Designing a minibinder for a bacterial Y-family DNA polymerase

Target, a bacterial DNA polymerase Y family protein, possibly a single domain: MPARRILCLWFPRLGAERLLRMQRGLAVGPLATLTDRGNMQVLDALSAEASRAGLRAGQPLADARAMCPDLVVRPASPVAEAAFLTWLRRWAGKFSPWVGEEPPDALVLDITGCVHLFGGETALAAQASKSSCGHALKQG

Starting binder: MKKIVIERTEDHGEVEDKVAEAYDDPDAKEEIEELFSYMDIMQKDLAKNGLLLSVKFQLFVID

This is the structural model for those sequences.
Amino acid sequence: MPARRILCLWFPRLGAERLLRMQRGLAVGPLATLTDRGNMQVLDALSAEASRAGLRAGQPLADARAMCPDLVVRPASPVAEAAFLTWLRRWAGKFSPWVGEEPPDALVLDITGCVHLFGGETALAAQASKSSCGHALKQG
Amino acid sequence: MKKIVIERTEDHGEVEDKVAEAYDDPDAKEEIEELFSYMDIMQKDLAKNGLLLSVKFQLFVID
């Protein structure tokens, strides 16, 4: 019997990468977003370079600066980050008619019956107007 | 209960794939190859849109 296939996408650096995506000469070095934990500012999202420098989510900003003096910091923006996740959900609709958000940083797709509709890069481009699943084009 | 079948983690050029179930079974091999191809297509499309995002894929199969 056909099993349901659920694909989860998690974007561990979503908040940092949203900022880096803007590409306005914003830092090529380590970057982190900040959020408040009581009276303390802590790191929220980390760029890959920040992680490679040994920084961790939840770490106090003061400790992070001592470890990584070149760290670029920006405030976390839950509203902007949620909007970015919604944009990613809409992008994912190219691959499945059923896409859900799992805030703050994940998507869930039901891809049952969708996989064989894509036959490589050329076929993907040619199928832009017809990229949906769930139609019974053939038995699975 | 969900079973994780495939995981792929992509983090700025570092790719790690894991298969949680044995897939030397000839009946499953073609399906697994199709699933990896599906994830590859999604990753390439994401990159084409200028989105250099770290992503972890987890595929669950539910009976």

All structures and binding effects described here are computed predictions, not measurements.

Design 1. Q: True or false: swapping M42I, D45A and D63H into the binder would cost it some predicted binding. A: False; binding is about retained. I42 trades the target's L7 and W91 for F118. A45 gives up a hydrogen bond to target W91 and a salt bridge to K94, while H63 settles against target A3. Gains may offset losses. The starting binder remains the running best.

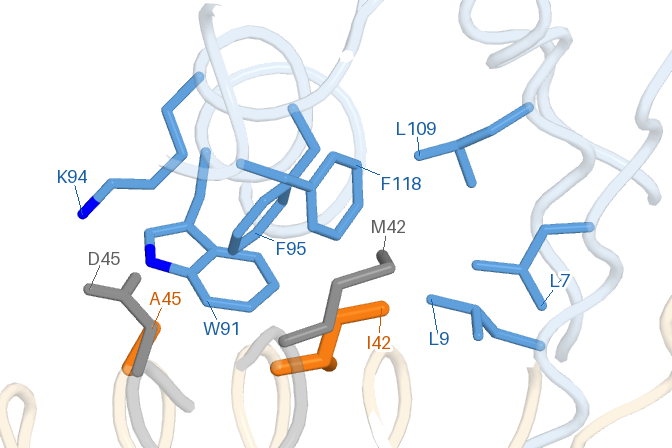
M42I and D45A near target W91, K94 and F95, with old side chains gray, new ones orange and target residues blue. Throughout, dashed lines are the polar contacts of just the one model drawn; some don't hold up in repeat predictions, and the text doesn't count them.

Design 2. Q: With I41K, would you expect a stronger or weaker binder? A: Stronger, in the prediction. On the binder's helix, isoleucine packed against target F118 and L124, whereas lysine only grazes the F118 area. Lysine may suit a partly exposed edge, but the contacts do not explain the gain. I41K is carried forward.

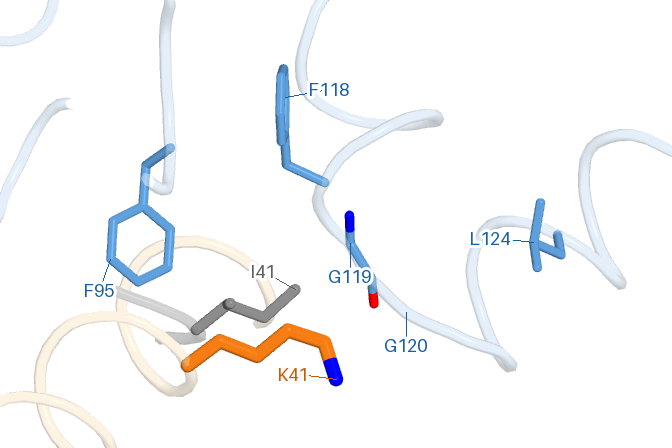
I41K near target F95, F118 and L124.

Design 3. Q: Do E30R, E34R and S54D render the binder less effective? A: Yes, far less, as modelled. The binder's loop serine hydrogen-bonded to target R13 and E17. Aspartate forms a salt bridge with R13 but brings negative charge beside E17, a plausible penalty. R34 meets target V115, R30 makes no lasting contact, and the pose shifts.

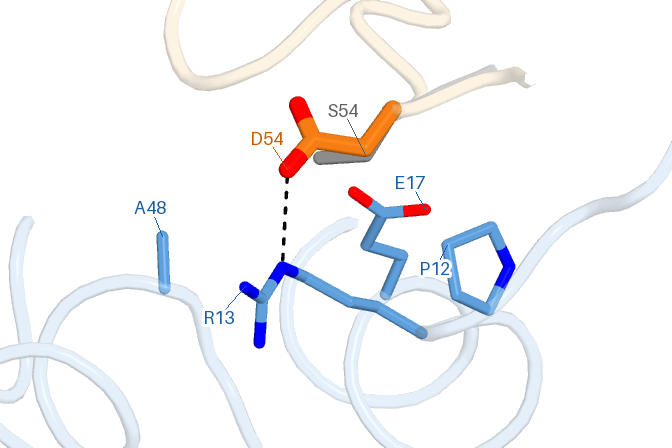
S54D near target R13 and E17.

Design 4. Q: True or false: D45S, F57R and F60Y would cost predicted binding. A: True, a great deal. S45 hydrogen-bonds to target W91 and K94 but cannot form a salt bridge. R57 loses target L7 and puts charge against greasy L9, probably a poor exchange. Y60 keeps the old contacts.

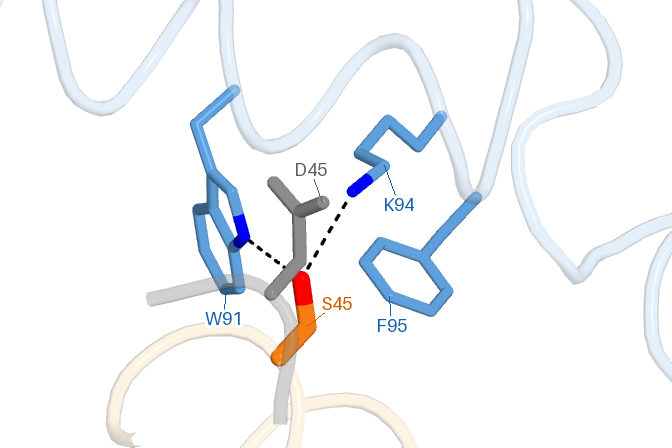
D45S near target W91, K94 and F95.

Design 5. Q: Would D11E, V55K and V61Y make a stronger or weaker binder? A: Weaker, by prediction. E11 keeps the salt bridge to target R13, and Y61 adds contact with target A3. K55 lies against target L9 and F11 as valine did, and its charge may be unwelcome among those nonpolar side chains. The pose also shifts.

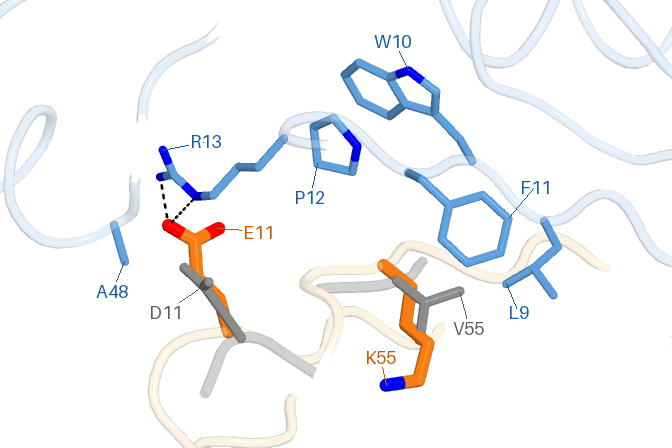
V55K and D11E near target L9, F11 and R13.

Design 6. Q: Do D45N, L53A and S54A make the binder less effective? A: Yes, predicted binding falls. Alanine at 53 no longer reaches the target's hydrophobic F11, F84 and L88. A54 loses serine's side-chain hydrogen bonds, and N45 loses the salt bridge to target K94. Any of these could contribute.

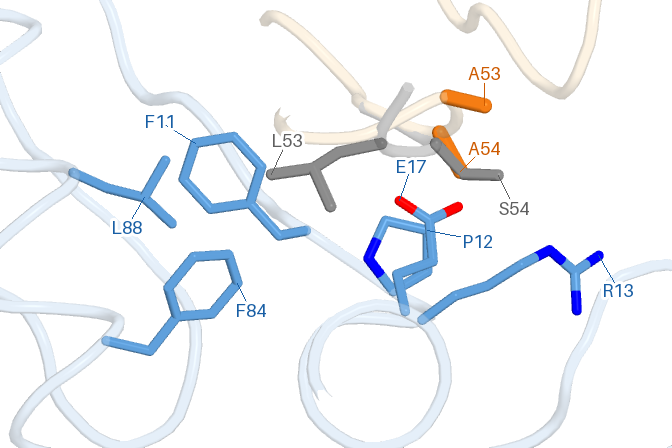
S54A and L53A near target F11, E17, F84 and L88.

Design 7. Q: True or false: Y38L, N49E and F60I would cost the binder some binding. A: False; it gains predicted binding. E49 packs against target W87 and forms a salt bridge with K94, where asparagine had only a glancing touch. L38 gives up tyrosine's broad contact around target F95 and I111, resting on F118 instead. I60 keeps the backbone hydrogen bond to target I6. Credit cannot be divided, and all three swaps join the running best.

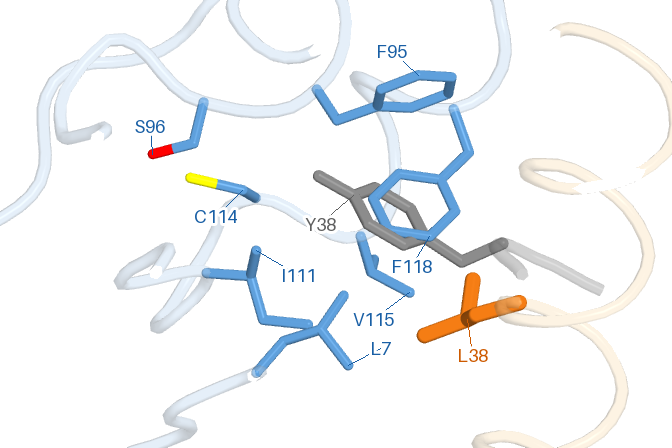
Y38L near target F95, I111 and F118.

Design 8. Q: Would you call the binder stronger or weaker after D45R, L53F and L59Y? A: Weaker, as computed. R45 replaces attraction to target K94 with like charge, a likely liability. F53 touches the same residues as leucine, and Y59 adds a hydrogen bond to target R5.

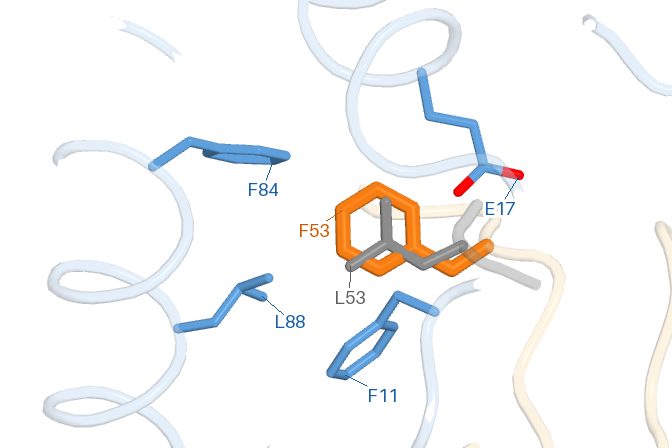
L53F near target F11, F84 and L88.

Design 9. Q: Do L38I, K41L and L46I render the binder less effective? A: No; it is predicted to be about equally effective. I38 moves from target F118 to I111 and V115, while L41 stays on F118 and I46 on W91. Similar-sized aliphatic side chains seem tolerated, and lysine at 41 appears dispensable here. The running best is unchanged.

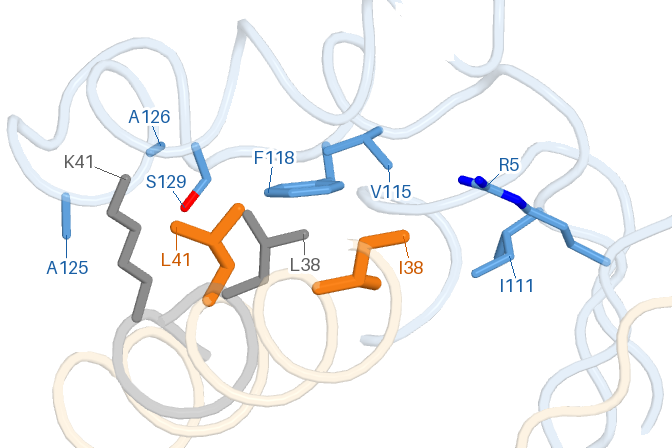
L38I and K41L near target I111, V115 and F118.

Design 10. Q: True or false: D45E would cost some predicted binding. A: True. Glutamate keeps the salt bridge to target K94 but loses the hydrogen bond to W91. Aspartate's shorter reach apparently serves both partners. Still, the tie with alanine in design 1 suggests that other changes can make up for losing them.

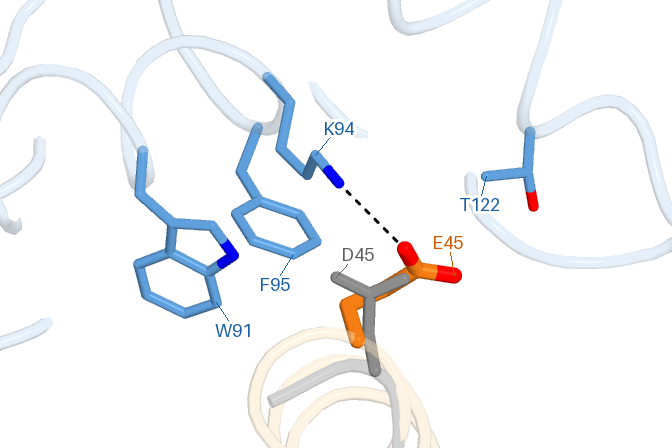
D45E near target W91 and K94.

Design 11. Q: Would G50D, S54T and I62E give a stronger or weaker binder? A: Much weaker, in the model. T54 preserves serine's contacts, E62 adds a salt bridge to target R4, and D50 brushes target R21. Nearby, binder H12 loses its hold on target E17 and A48. Replacing glycine might strain the loop, but the cause is unclear.

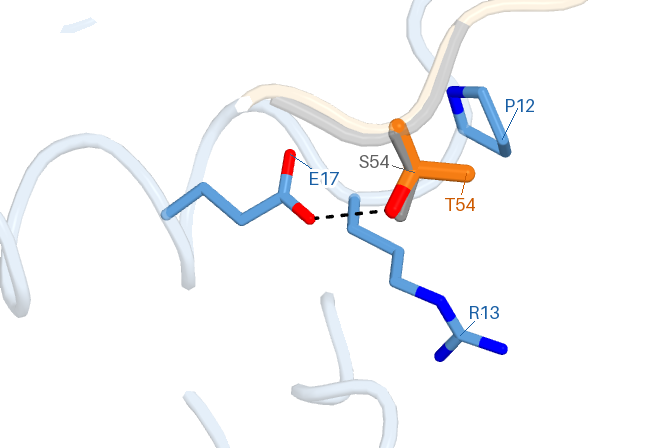
S54T near target P12, R13 and E17.

Design 12. Q: Do L52N, K56V and Q58I make the binder less effective? A: No, more effective, as predicted. V56 and I58 keep their backbone hydrogen bonds to target W10 and C8. Both leave target L137, but valine adds packing on P12, and isoleucine on C8 and A126. Beta-branched side chains favor strands, which may help this pairing. N52, like leucine, hardly meets the target. The pose shifts, and all three swaps are kept.

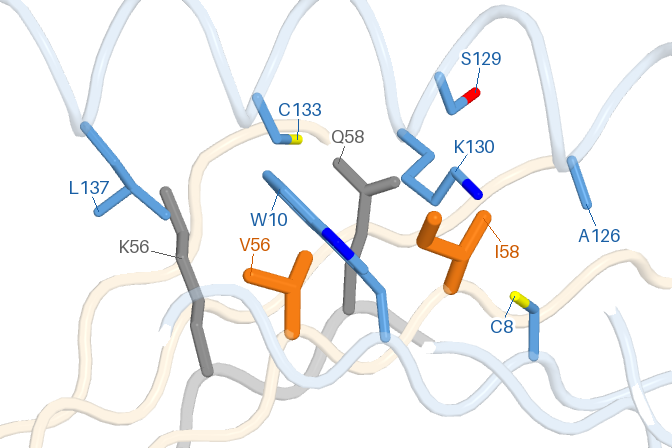
K56V and Q58I near target C8, W10 and A126.

Design 13. Q: True or false: M1F, L53R and S54I would cost predicted binding. A: True, and the loss is large. R53 abandons target F11, F84 and L88 for a salt bridge with E17, while I54 loses serine's hydrogen bonds to E17. The new charge pair probably cannot repay those losses. Position 1 stays clear of the target, and the pose shifts.

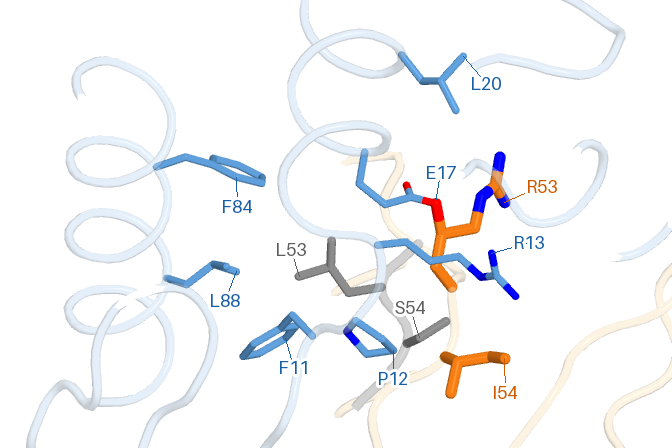
S54I and L53R near target F11, E17, F84 and L88.

Design 14. Q: With E31F, L51K and L53V, is the binder stronger or weaker? A: Far weaker, by prediction. It adopts a different pose. K51 and V53 leave the patch around target F84 that both leucines covered, and F31 trades a salt bridge with target R5 for packing around W10. The leucines may help anchor the original arrangement.

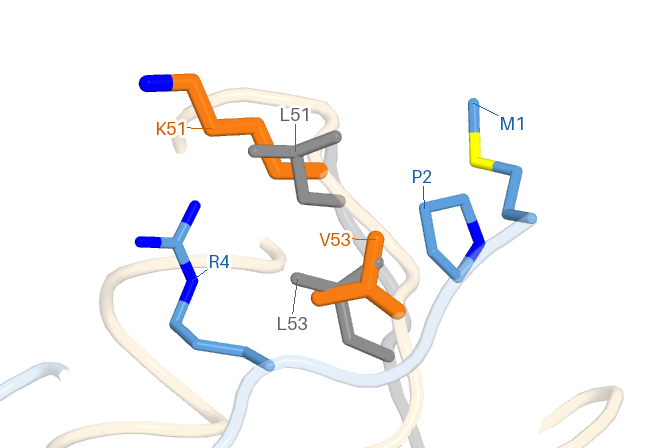
L53V and L51K with target M1, P2 and R4, the old binder laid onto the new pose.

Design 15. Q: Do E7D, V56S and I62F render the binder less effective? A: Yes, much less, as modelled. S56 keeps its backbone bond to target W10 but loses P12, and serine favors strands less than valine does. F62 adds packing on target R4 and I6, while D7 stays off the target. The pose shifts, and blame is hard to assign.

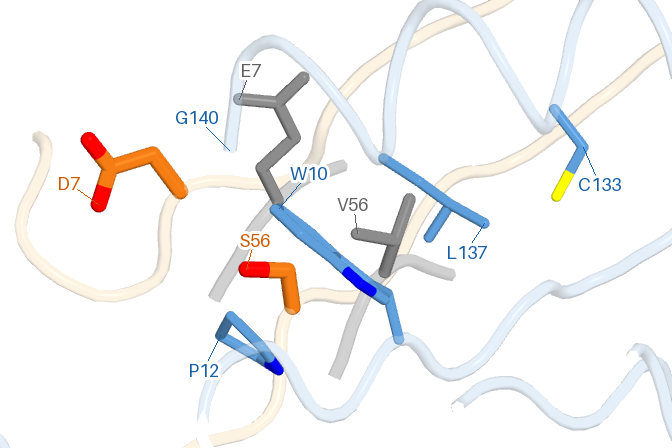
V56S and E7D, with target W10 and P12.

Design 16. Q: True or false: L38F would cost the binder some binding. A: True; predicted binding drops sharply. Leucine rested on target F95, and phenylalanine also reaches L7, I111, C114, V115 and F118. Broader contact does not ensure a better fit. Since tyrosine left this position in an improved design and isoleucine was tolerated, a ring may be too bulky here.

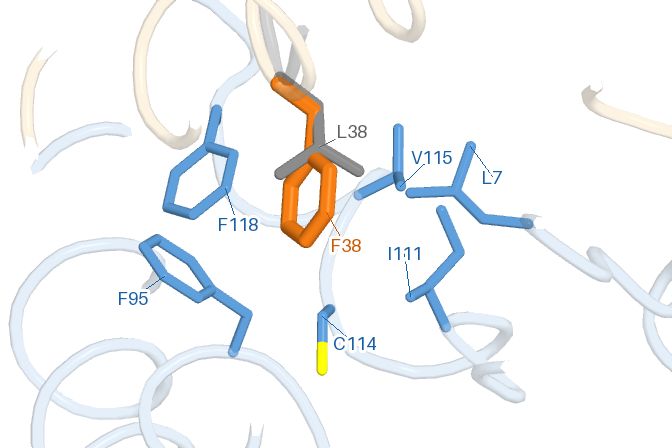
L38F near target L7, F95, I111 and F118, the old binder laid onto the new pose.

Design 17. Q: Would E7F make a stronger or weaker binder? A: Much weaker, as computed. Neither side chain makes lasting contact with the target, yet the pose shifts and binder L38 loses target F95. An effect on the binder's own fold is possible, but direct contacts offer no explanation.

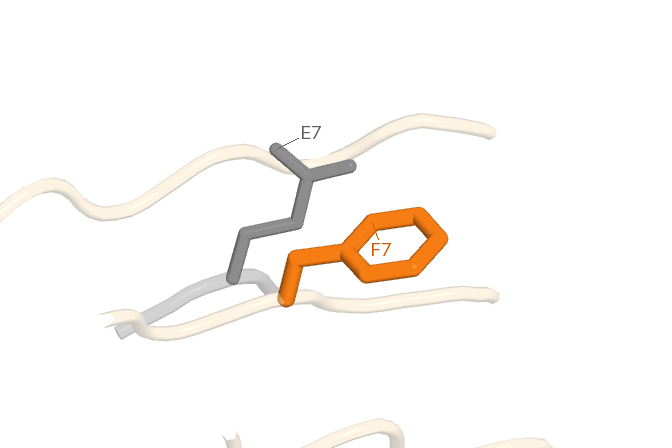
E7F with no target residue close enough to draw, the old binder laid onto the new pose.

Design 18. Q: Do M42F, L46F and I60F make the binder less effective? A: Yes, far less, in the prediction. F42 keeps methionine's partners, F46 adds target F11 to its contact with W91, and F60 keeps the backbone bond to target I6. Binder L38 loses target F95, so the rings may crowd the helix's seat.

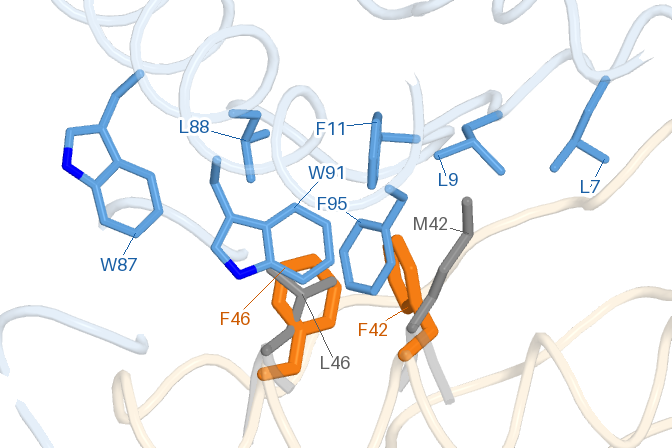
M42F and L46F near target L9, F11, W91 and F95.

Design 19. Q: True or false: K3R, V5A and D11E would cost predicted binding. A: True, heavily. E11 keeps the salt bridge to target R52 but loses packing on A48. R3 and A5 have no lasting target contact. Shrinking valine might loosen the binder's core, though the contacts leave so large a loss unexplained.

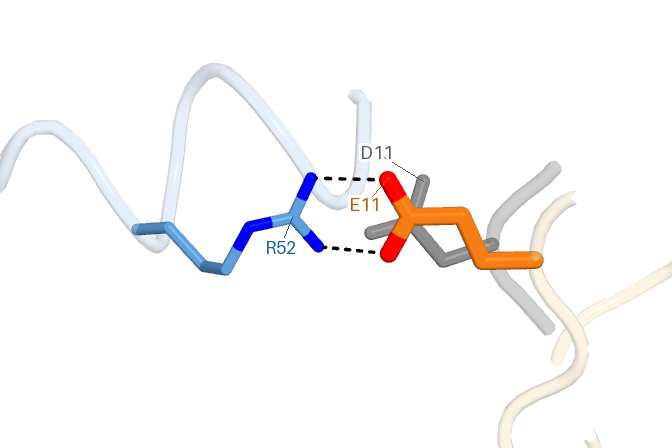
D11E near target R52, the old binder laid onto the new pose.

The overall best is design 12, which carries Y38L, I41K, N49E, L52N, K56V, Q58I and F60I. It is predicted to bind far better than the start, with a confidently modelled interface.

Final binder: MKKIVIERTEDHGEVEDKVAEAYDDPDAKEEIEELFSLMDKMQKDLAKEGLNLSVVFILIVID

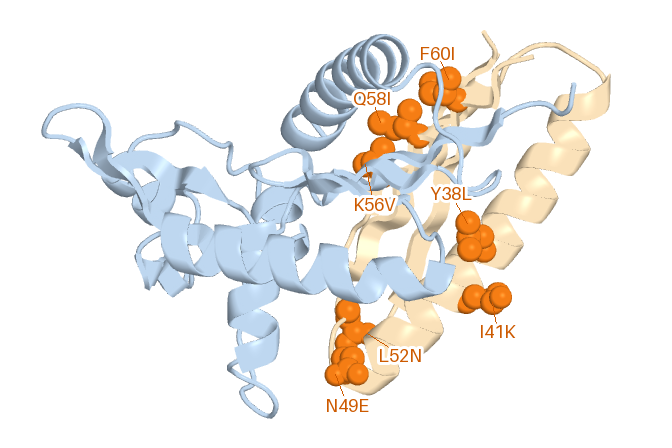
The final complex, with the target pale blue, the binder pale orange and side chains that differ from the start as orange spheres.

What does this target want? The predictions favor a binder strand whose backbone at 56, 58, 60 and 62 pairs with target W10, C8, I6 and R4. Beta-branched side chains suit those positions, while nonpolar V55, F57 and L59 cover target L7, L9 and F11. On the helix, they favor medium-sized nonpolar residues at 38, 42 and 46 against target W91 and F95, with aspartate at 45 serving W91 and K94, and glutamate at 49 beside W87. In the loop, they favor leucines at 51 and 53 over the target's F84 patch, and serine at 54 for target E17.

The predictions disfavor aromatic bulk at 38, and probably at 42 and 46, along with charges on hydrophobic patches and like charges facing target E17 or K94. Much of this is inferred from grouped swaps. Even positions away from the target need care, as binder E7 shows.